Side-chain replacements in a minibinder against adenylate kinase

The target was adenylate kinase from Bacillales, an enzyme that transfers phosphate between adenine nucleotides. The site was a mostly helical surface in the second half of its chain, where hydrophobic side chains lay among lysines and arginines.

Target sequence: MKKEIPKKIHIIGSVGSGKTTLAKELSSKLEMPYYELDNVVWIRNKSGDIRRTEQEREDYLNSIIQSESWIIEGVHNEDWVSNCFHSADLIIFLDTKYSIRTYRIIKRFLKQKLRLEKSNYKPTIEIFLKMFKWNRYFENIGKVNFFNKYAIHKDKIVLITHTNQIKKFIN

Starting minibinder, 71 residues: GFSPEELAARKAFYERVLPKLIRYVFRNQSKDMLTAEVKREVRDIDRAEAKKDGPLASDLLADLDDDFDLD

Predicted structure:
Amino acid sequence: MKKEIPKKIHIIGSVGSGKTTLAKELSSKLEMPYYELDNVVWIRNKSGDIRRTEQEREDYLNSIIQSESWIIEGVHNEDWVSNCFHSADLIIFLDTKYSIRTYRIIKRFLKQKLRLEKSNYKPTIEIFLKMFKWNRYFENIGKVNFFNKYAIHKDKIVLITHTNQIKKFIN
Amino acid sequence: GFSPEELAARKAFYERVLPKLIRYVFRNQSKDMLTAEVKREVRDIDRAEAKKDGPLASDLLADLDDDFDLD
Repeated sequence: MKKEIPKKIHIIGSVGSGKTTLAKELSSKLEMPYYELDNVVWIRNKSGDIRRTEQEREDYLNSIIQSESWIIEGVHNEDWVSNCFHSADLIIFLDTKYSIRTYRIIKRFLKQKLRLEKSNYKPTIEIFLKMFKWNRYFENIGKVNFFNKYAIHKDKIVLITHTNQIKKFIN
Repeated sequence: GFSPEELAARKAFYERVLPKLIRYVFRNQSKDMLTAEVKREVRDIDRAEAKKDGPLASDLLADLDDDFDLD
């Protein structure tokens, strides 16, 4: 029996996984708004990004998930995000190969440093090196913690390693 | 935006530097994160770099930002 097209989609993946690209593609194809969790945490500002308080980010996130349709993407799996996973019709776990994620981090940093690609932050060496630390944490700890913590949502979690694998679950 | 000449220069710099930066990063990964495929990629980059004159990626990182002590 074919599933209905999901209206509430959460994409989780590490830095360099391609989660933002997938979110934009699904948003265009399904005609649904998409949201980056980093923009829920941070207010983007020309003179410097401003971090929302915990209450502000939860209020903003709740306003998003109460809407009829949405696509949310991010690396976050903390308690403040749990209502997104509960409310989602589909959770896409984008488990892109570690070497591919590493390669993409390098490419993006260099393009952003050369101003060949837009960046949400200043592309400093400090942030570049932190992205590899975040990626190691996700690979070694974050993945396991996600599946343990959100085991109750098992039936709506789809694990993919390439973005082109999602067509089987949406069409 | 950039003039056509400036854009071309930036793209040439990108193409020259990218394999050096890949080599540097992957050589500094822990052993448990390296697969046979990754090791093959590094060897292919090393072979290509042996045919070119130019600084190592570690030297380039020092030029881009001196806020960090790179090992």

All structures and changes in binding described here came from computation, not from measurement.

The starting binder had three helices and met the target mainly through helix 1. Binder residues R10 to V17 lay against target L110, K111, L114 and L116, while binder residues L18 to F26 continued toward target I106, Y103, T102 and F132. Each trial made one or two replacements in the best design so far.

Trial 1 combined Q29→D and D65→N. Q29, at the end of helix 1, only grazed target Y98, T102, F132 and R136, and D65 in helix 3 had no lasting target contact. The pair was predicted to be strongly affinity-reducing and was dropped. The variant could not be placed reliably on the target, so contacts offered no explanation, and neither replacement could be blamed alone.

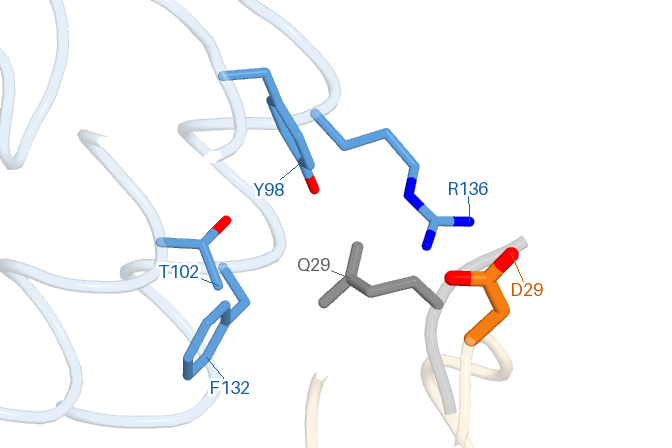
Q29→D beside target Y98, T102, F132 and R136, with the old side chain gray, the new one orange and target residues blue. Each close-up shows one of several predicted models, with close polar atoms joined by dashes; the text goes by what most predictions agree on, which may be fewer bonds.

Trial 2 made F26→Y in helix 1, where the phenylalanine rested on target T102. Relative to the starting design, this weakened the modelled association, and it was not kept. The tyrosine touched target S99 and T102 and hydrogen-bonded to the S99 backbone, but the binder shifted. Its M33 and V38 left target Y98 and S99, and its E37 lost a salt bridge to target K97. Accommodating the hydroxyl may have cost more than the new bond returned.

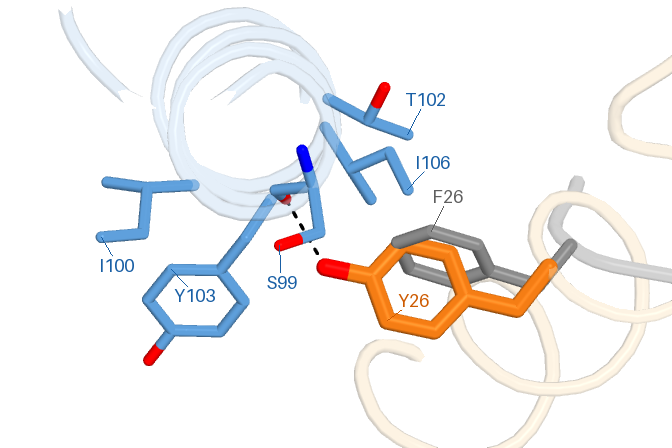
F26→Y with target S99, T102, Y103 and I106.

Trial 3 made L18→D, at a helix 1 leucine that lay against target K107 and L110. Introducing it was predicted to lower binding greatly, and leucine stayed. No dependable model of the complex emerged. Aspartate was probably too short and polar to cover a leucine and the hydrocarbon stem of a lysine, despite the lysine's opposite charge.

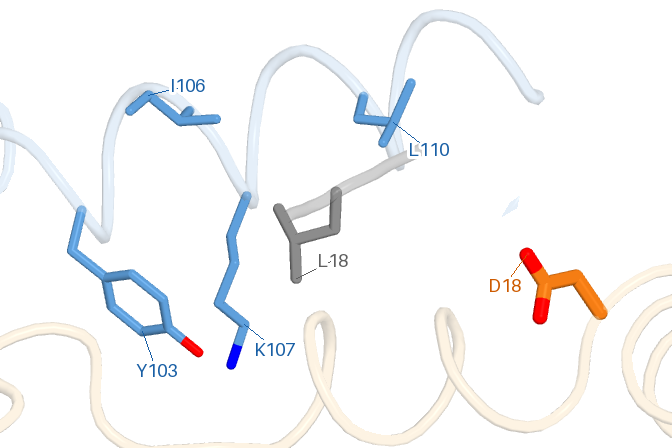
L18→D overlaid on the earlier pose, with target Y103, I106, K107 and L110.

Trial 4 combined I22→T and S30→G. I22 in helix 1 touched target Y103 and I106, while S30, in the following loop, made no consistent contact. The pair was predicted to be affinity-enhancing, and the variant became the best design so far. Threonine kept the same partners, and a shift in pose brought binder L18 against target Y103. A smaller side chain or a more flexible loop may have let the helix settle better, but the trial did not separate these effects.

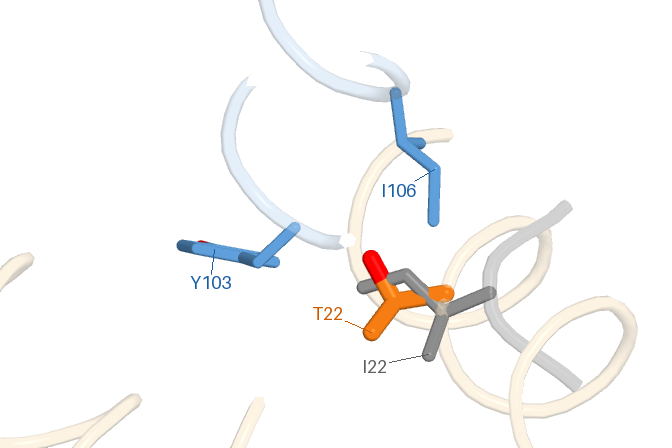
I22→T with target Y103 and I106.

Trial 5 made R10→I in helix 1. The arginine hydrogen-bonded to the backbone of target L114 and leaned on L116, although it sat near the like charge of target R115. Relative to the best design so far, the predicted association was much weaker, and arginine was retained. The variant had no well-defined placement. Any relief of repulsion was apparently outweighed, perhaps because a short, branched side chain could not reach this target loop.

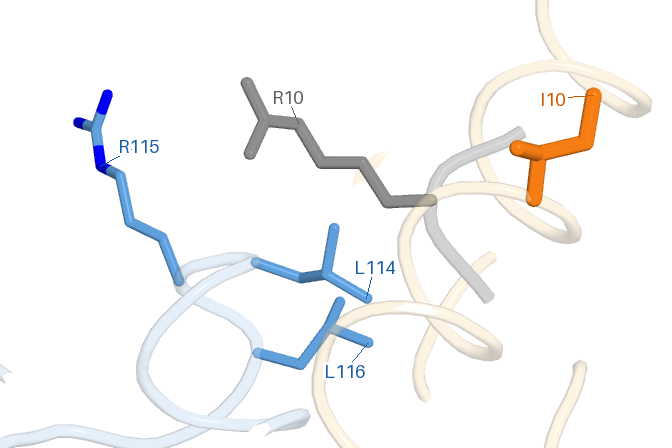
R10→I overlaid on the earlier pose, with target L114, R115 and L116.

Trial 6 made Q29→R, at a glutamine that by then hydrogen-bonded to target Y98. Introducing it was expected to leave binding about the same, and it was not adopted. The binder took a different pose, in which the arginine found no regular partner. The glutamine's hydrogen bond therefore seemed dispensable, suggesting that the loss in trial 1 involved aspartate itself, D65→N or both.

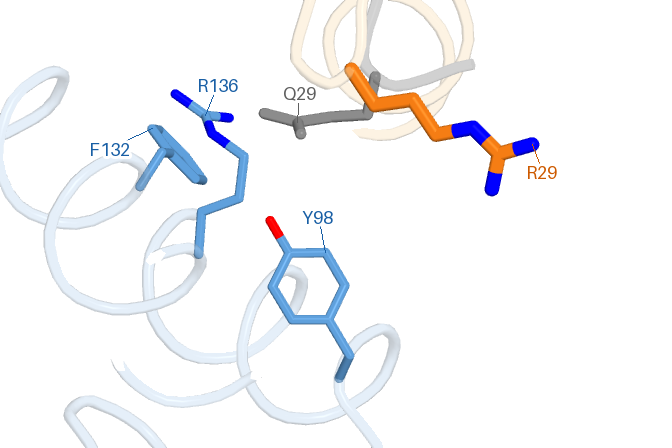
Q29→R with target Y98, F132 and R136.

Trial 7 made V17→R, where the helix 1 valine sat against target L110. The prediction was strongly affinity-reducing, so valine stayed. No trustworthy pose was obtained. A long, charged side chain was probably a poor substitute at a close hydrophobic contact, particularly on a target helix already rich in positive charge.

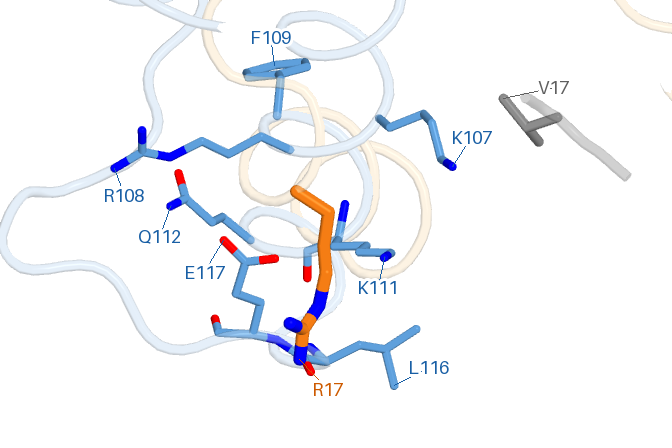
V17→R overlaid on the earlier pose, with target residues including K107, R108, F109 and K111.

Trial 8 made F13→I in helix 1, where the ring touched target L114. This strengthened the computed association relative to the best design so far and was carried forward. Isoleucine still touched L114, but the pose moved, bringing binder L21 onto target F128 and binder M33 onto target L129. Binder F26, Q29 and E37 gave up their contacts with target I106, Y98 and K97, respectively. The smaller hydrophobic side chain may have allowed better packing farther along the interface.

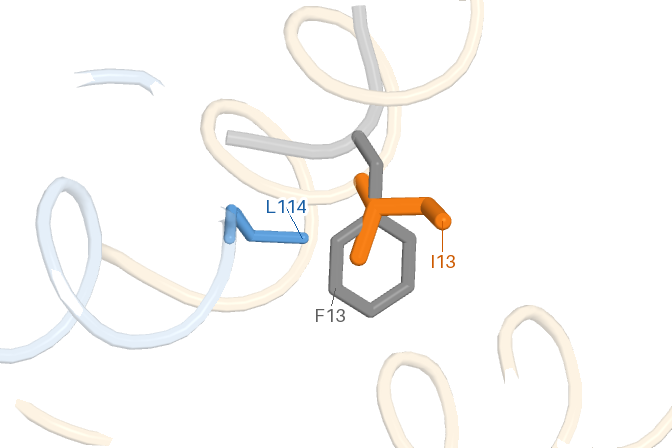
F13→I with target L114.

Trial 9 made A50→Y, at a helix 2 alanine with no stable target contact. Introducing it left predicted binding essentially intact, and alanine was kept. The tyrosine found no partner either, so its added surface presumably went unused.

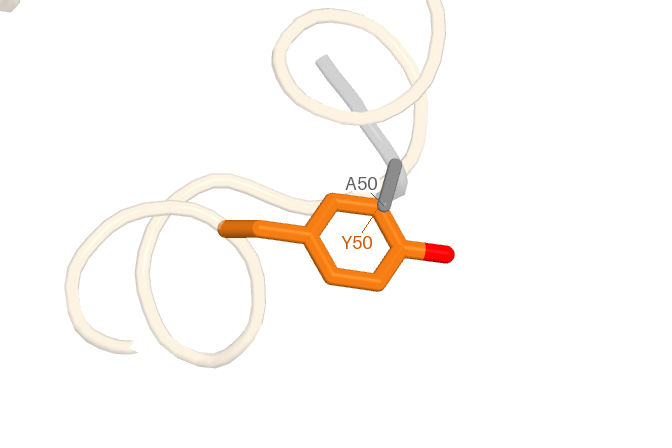
A50→Y with the old binder overlaid on the new pose and no target residue near enough to draw.

Trial 10 made Y14→G, at a helix 1 tyrosine that spanned target L110, K111 and L114. The replacement was modelled as affinity-reducing and was discarded. Glycine only brushed L110 and L114, the pose shifted, and binder M33 lost target L129. Loss of the ring's broad packing surface was the likely cause, and glycine may also have loosened the helix.

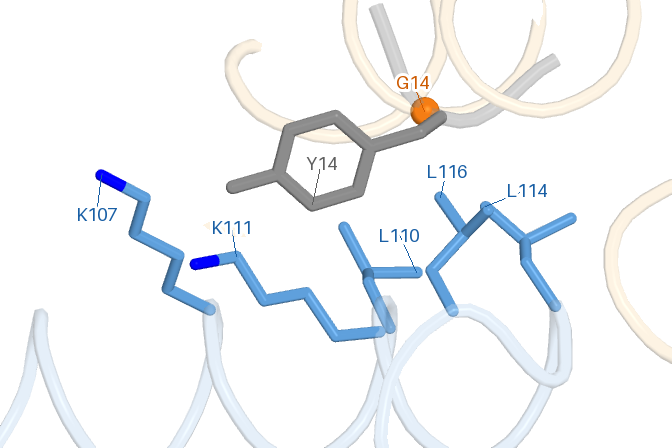
Y14→G with target K107, L110, K111, L114 and L116.

Trial 11 made R10→L. The arginine still bonded to the target L114 backbone and touched L116, close to R115. Compared with the best design so far, the modelled association weakened sharply, and the replacement was rejected. The variant could not be positioned with confidence. Leucine suits helices better than isoleucine does, so their similar results pointed toward a poor match with the target loop more than toward a destabilized helix.

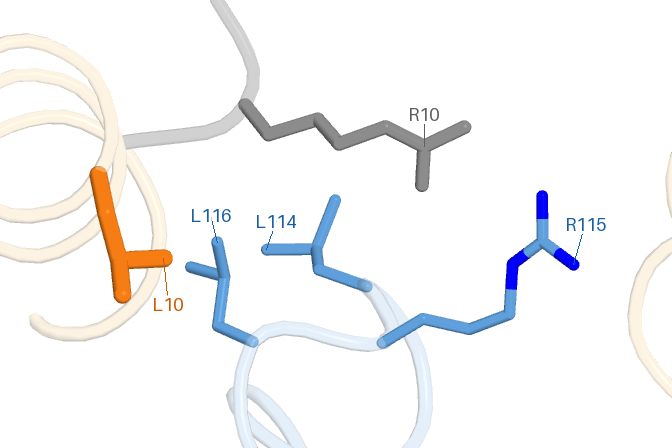
R10→L overlaid on the earlier pose, with target L114, R115 and L116.

Trial 12 made V25→K, at a helix 1 valine nestled against target I106 and F132. Introducing lysine was predicted to lower binding severely, and valine remained. The calculation gave no reliable bound arrangement. As at position 17, the likely difficulty was fitting a longer, charged side chain against nonpolar partners that could not compensate for the water it had to shed.

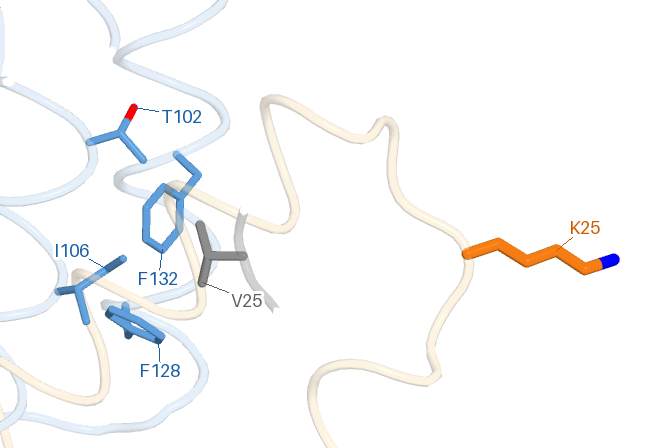
V25→K overlaid on the earlier pose, with target T102, I106, F128 and F132.

Trial 13 made T22→H, where threonine touched target Y103 and I106. The computed effect was affinity-reducing, so threonine stayed. Histidine reached the same residues from a shifted pose, and the contacts alone did not explain the loss. A preference for a compact side chain would fit the results with isoleucine, threonine and histidine alike.

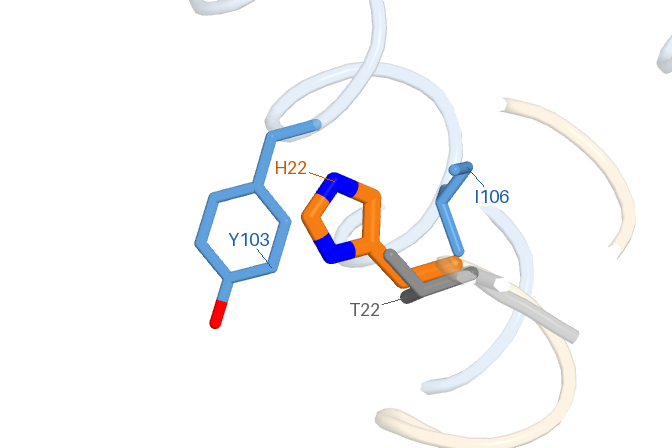
T22→H with target Y103 and I106.

Trial 14 made D46→M, at a helix 2 aspartate with no persistent target contact. Relative to the best design so far, it strengthened the predicted association and was carried forward. Methionine packed against target F109, L110 and I125. Elsewhere, the backbone of binder Q29 gained a hydrogen bond to target R136, and binder L34 met target E126 and K130. The flexible, nonpolar side chain probably filled a hydrophobic patch that aspartate could neither reach nor complement.

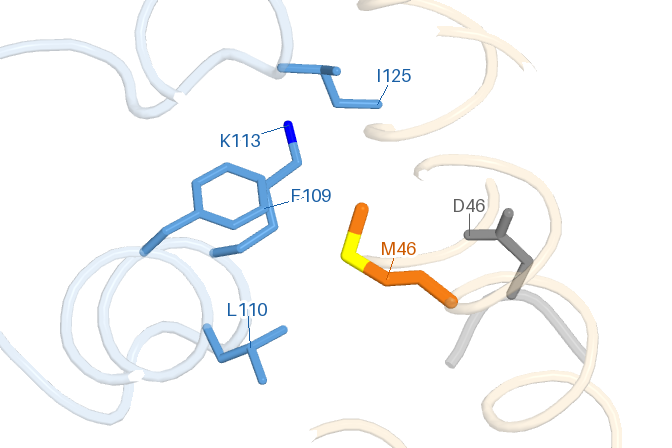
D46→M with the old binder overlaid on the new pose, beside target F109, L110, K113 and I125.

Trial 15 made L70→E, at a helix 3 leucine that did not regularly touch the target. Introducing it was expected to leave binding roughly unchanged, and it was not kept. Glutamate made no lasting contact either, which probably explained why a new charge was tolerated here.

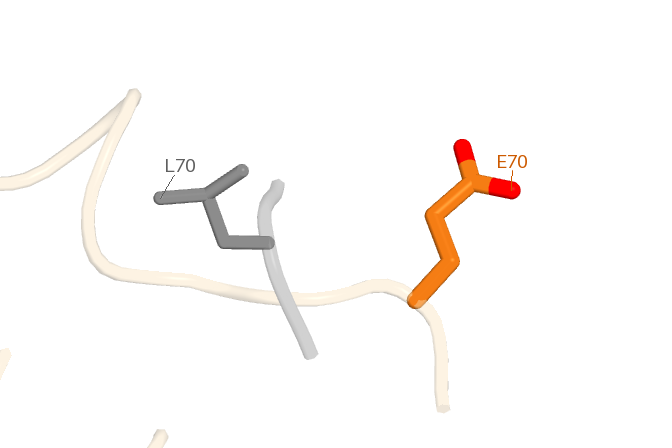
L70→E with the old binder overlaid on the new pose and no target residue within drawing distance.

Trial 16 combined L21→V and K31→Y. L21 in helix 1 lay against target I106, L110 and F128, while loop residue K31 just skimmed target R136. The pair was predicted to be about affinity-neutral, and neither was adopted. Valine kept I106 and F128 but not L110, and tyrosine remained marginal at R136. Binder M46 traded target I125 for K113, and binder D63 gained a salt bridge to target K122. Gains and losses may have balanced, although the individual effects were unknown.

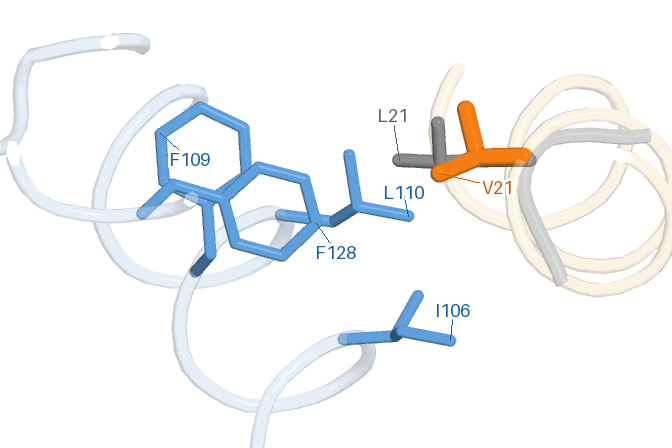
L21→V with target I106, F109, L110 and F128.

Trial 17 made D63→W in helix 3, where aspartate formed a salt bridge with target K113. The modelled association was about that of the best design so far, which stayed as it was. Tryptophan lay against target F109 and K113, and binder L34 gained target L129. However, binder K39 lost its packing and salt bridge with target E126, and binder V42 left target F128. The new packing appeared only to offset what was given up.

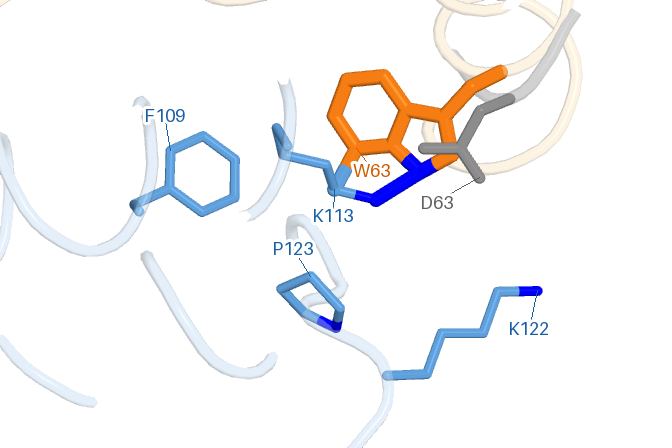
D63→W with target F109, K113, K122 and P123.

Trial 18 made R10→F, where arginine bonded to the target L114 backbone and packed against L114 and L116. Introducing it left predicted binding about the same, and arginine was retained. The ring rested on target L114 and R115, binder Y14 gained target L116, and binder D63 formed a salt bridge with target R115. The hydrogen bond thus seemed replaceable. A large side chain with a flat end may have suited this loop better than a branched aliphatic one, though only phenylalanine was tested with M46 present, which might have cushioned the change.

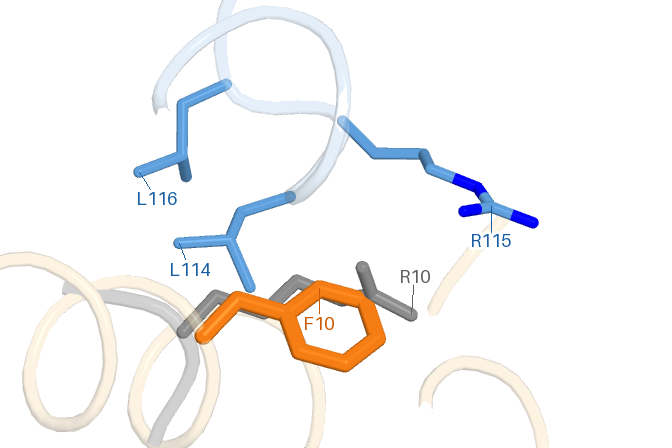
R10→F with target L114, R115 and L116.

The best design overall was that of trial 14, carrying F13→I, I22→T, S30→G and D46→M. It was predicted to bind far better than the start, with a confidently modelled interface.

Final sequence: GFSPEELAARKAIYERVLPKLTRYVFRNQGKDMLTAEVKREVRDIMRAEAKKDGPLASDLLADLDDDFDLD

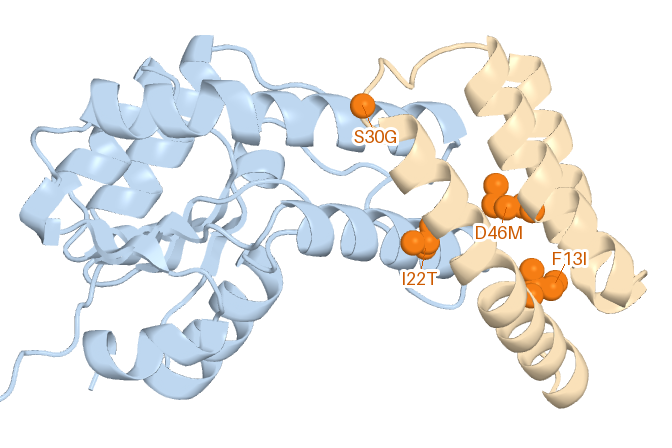
The final complex, with the target pale blue, the binder pale orange and side chains that differ from the start as orange spheres.

The predictions favored a largely hydrophobic face on binder helix 1, running from target L114 across L110 and I106 to F132. On the binder, this meant nonpolar side chains at 17, 18, 21 and 25, a broad ring at 14, isoleucine over phenylalanine at 13, and phenylalanine over tyrosine at 26. Position 10 fared best with arginine or phenylalanine, and compact threonine at 22 was favored in company with glycine at 30.

Beyond that helix, the predictions favored methionine at binder position 46, reaching target F109, L110 and I125. Binder K39, D59, D63 and D67 added modelled salt bridges, although those of K39 and D63 could be exchanged for packing, and the replacements at 50 and 70 mattered little. The changes to avoid were charges in the hydrophobic face at 17, 18 or 25, branched aliphatic residues at 10, glycine at 14, histidine at 22, and Q29→D together with D65→N.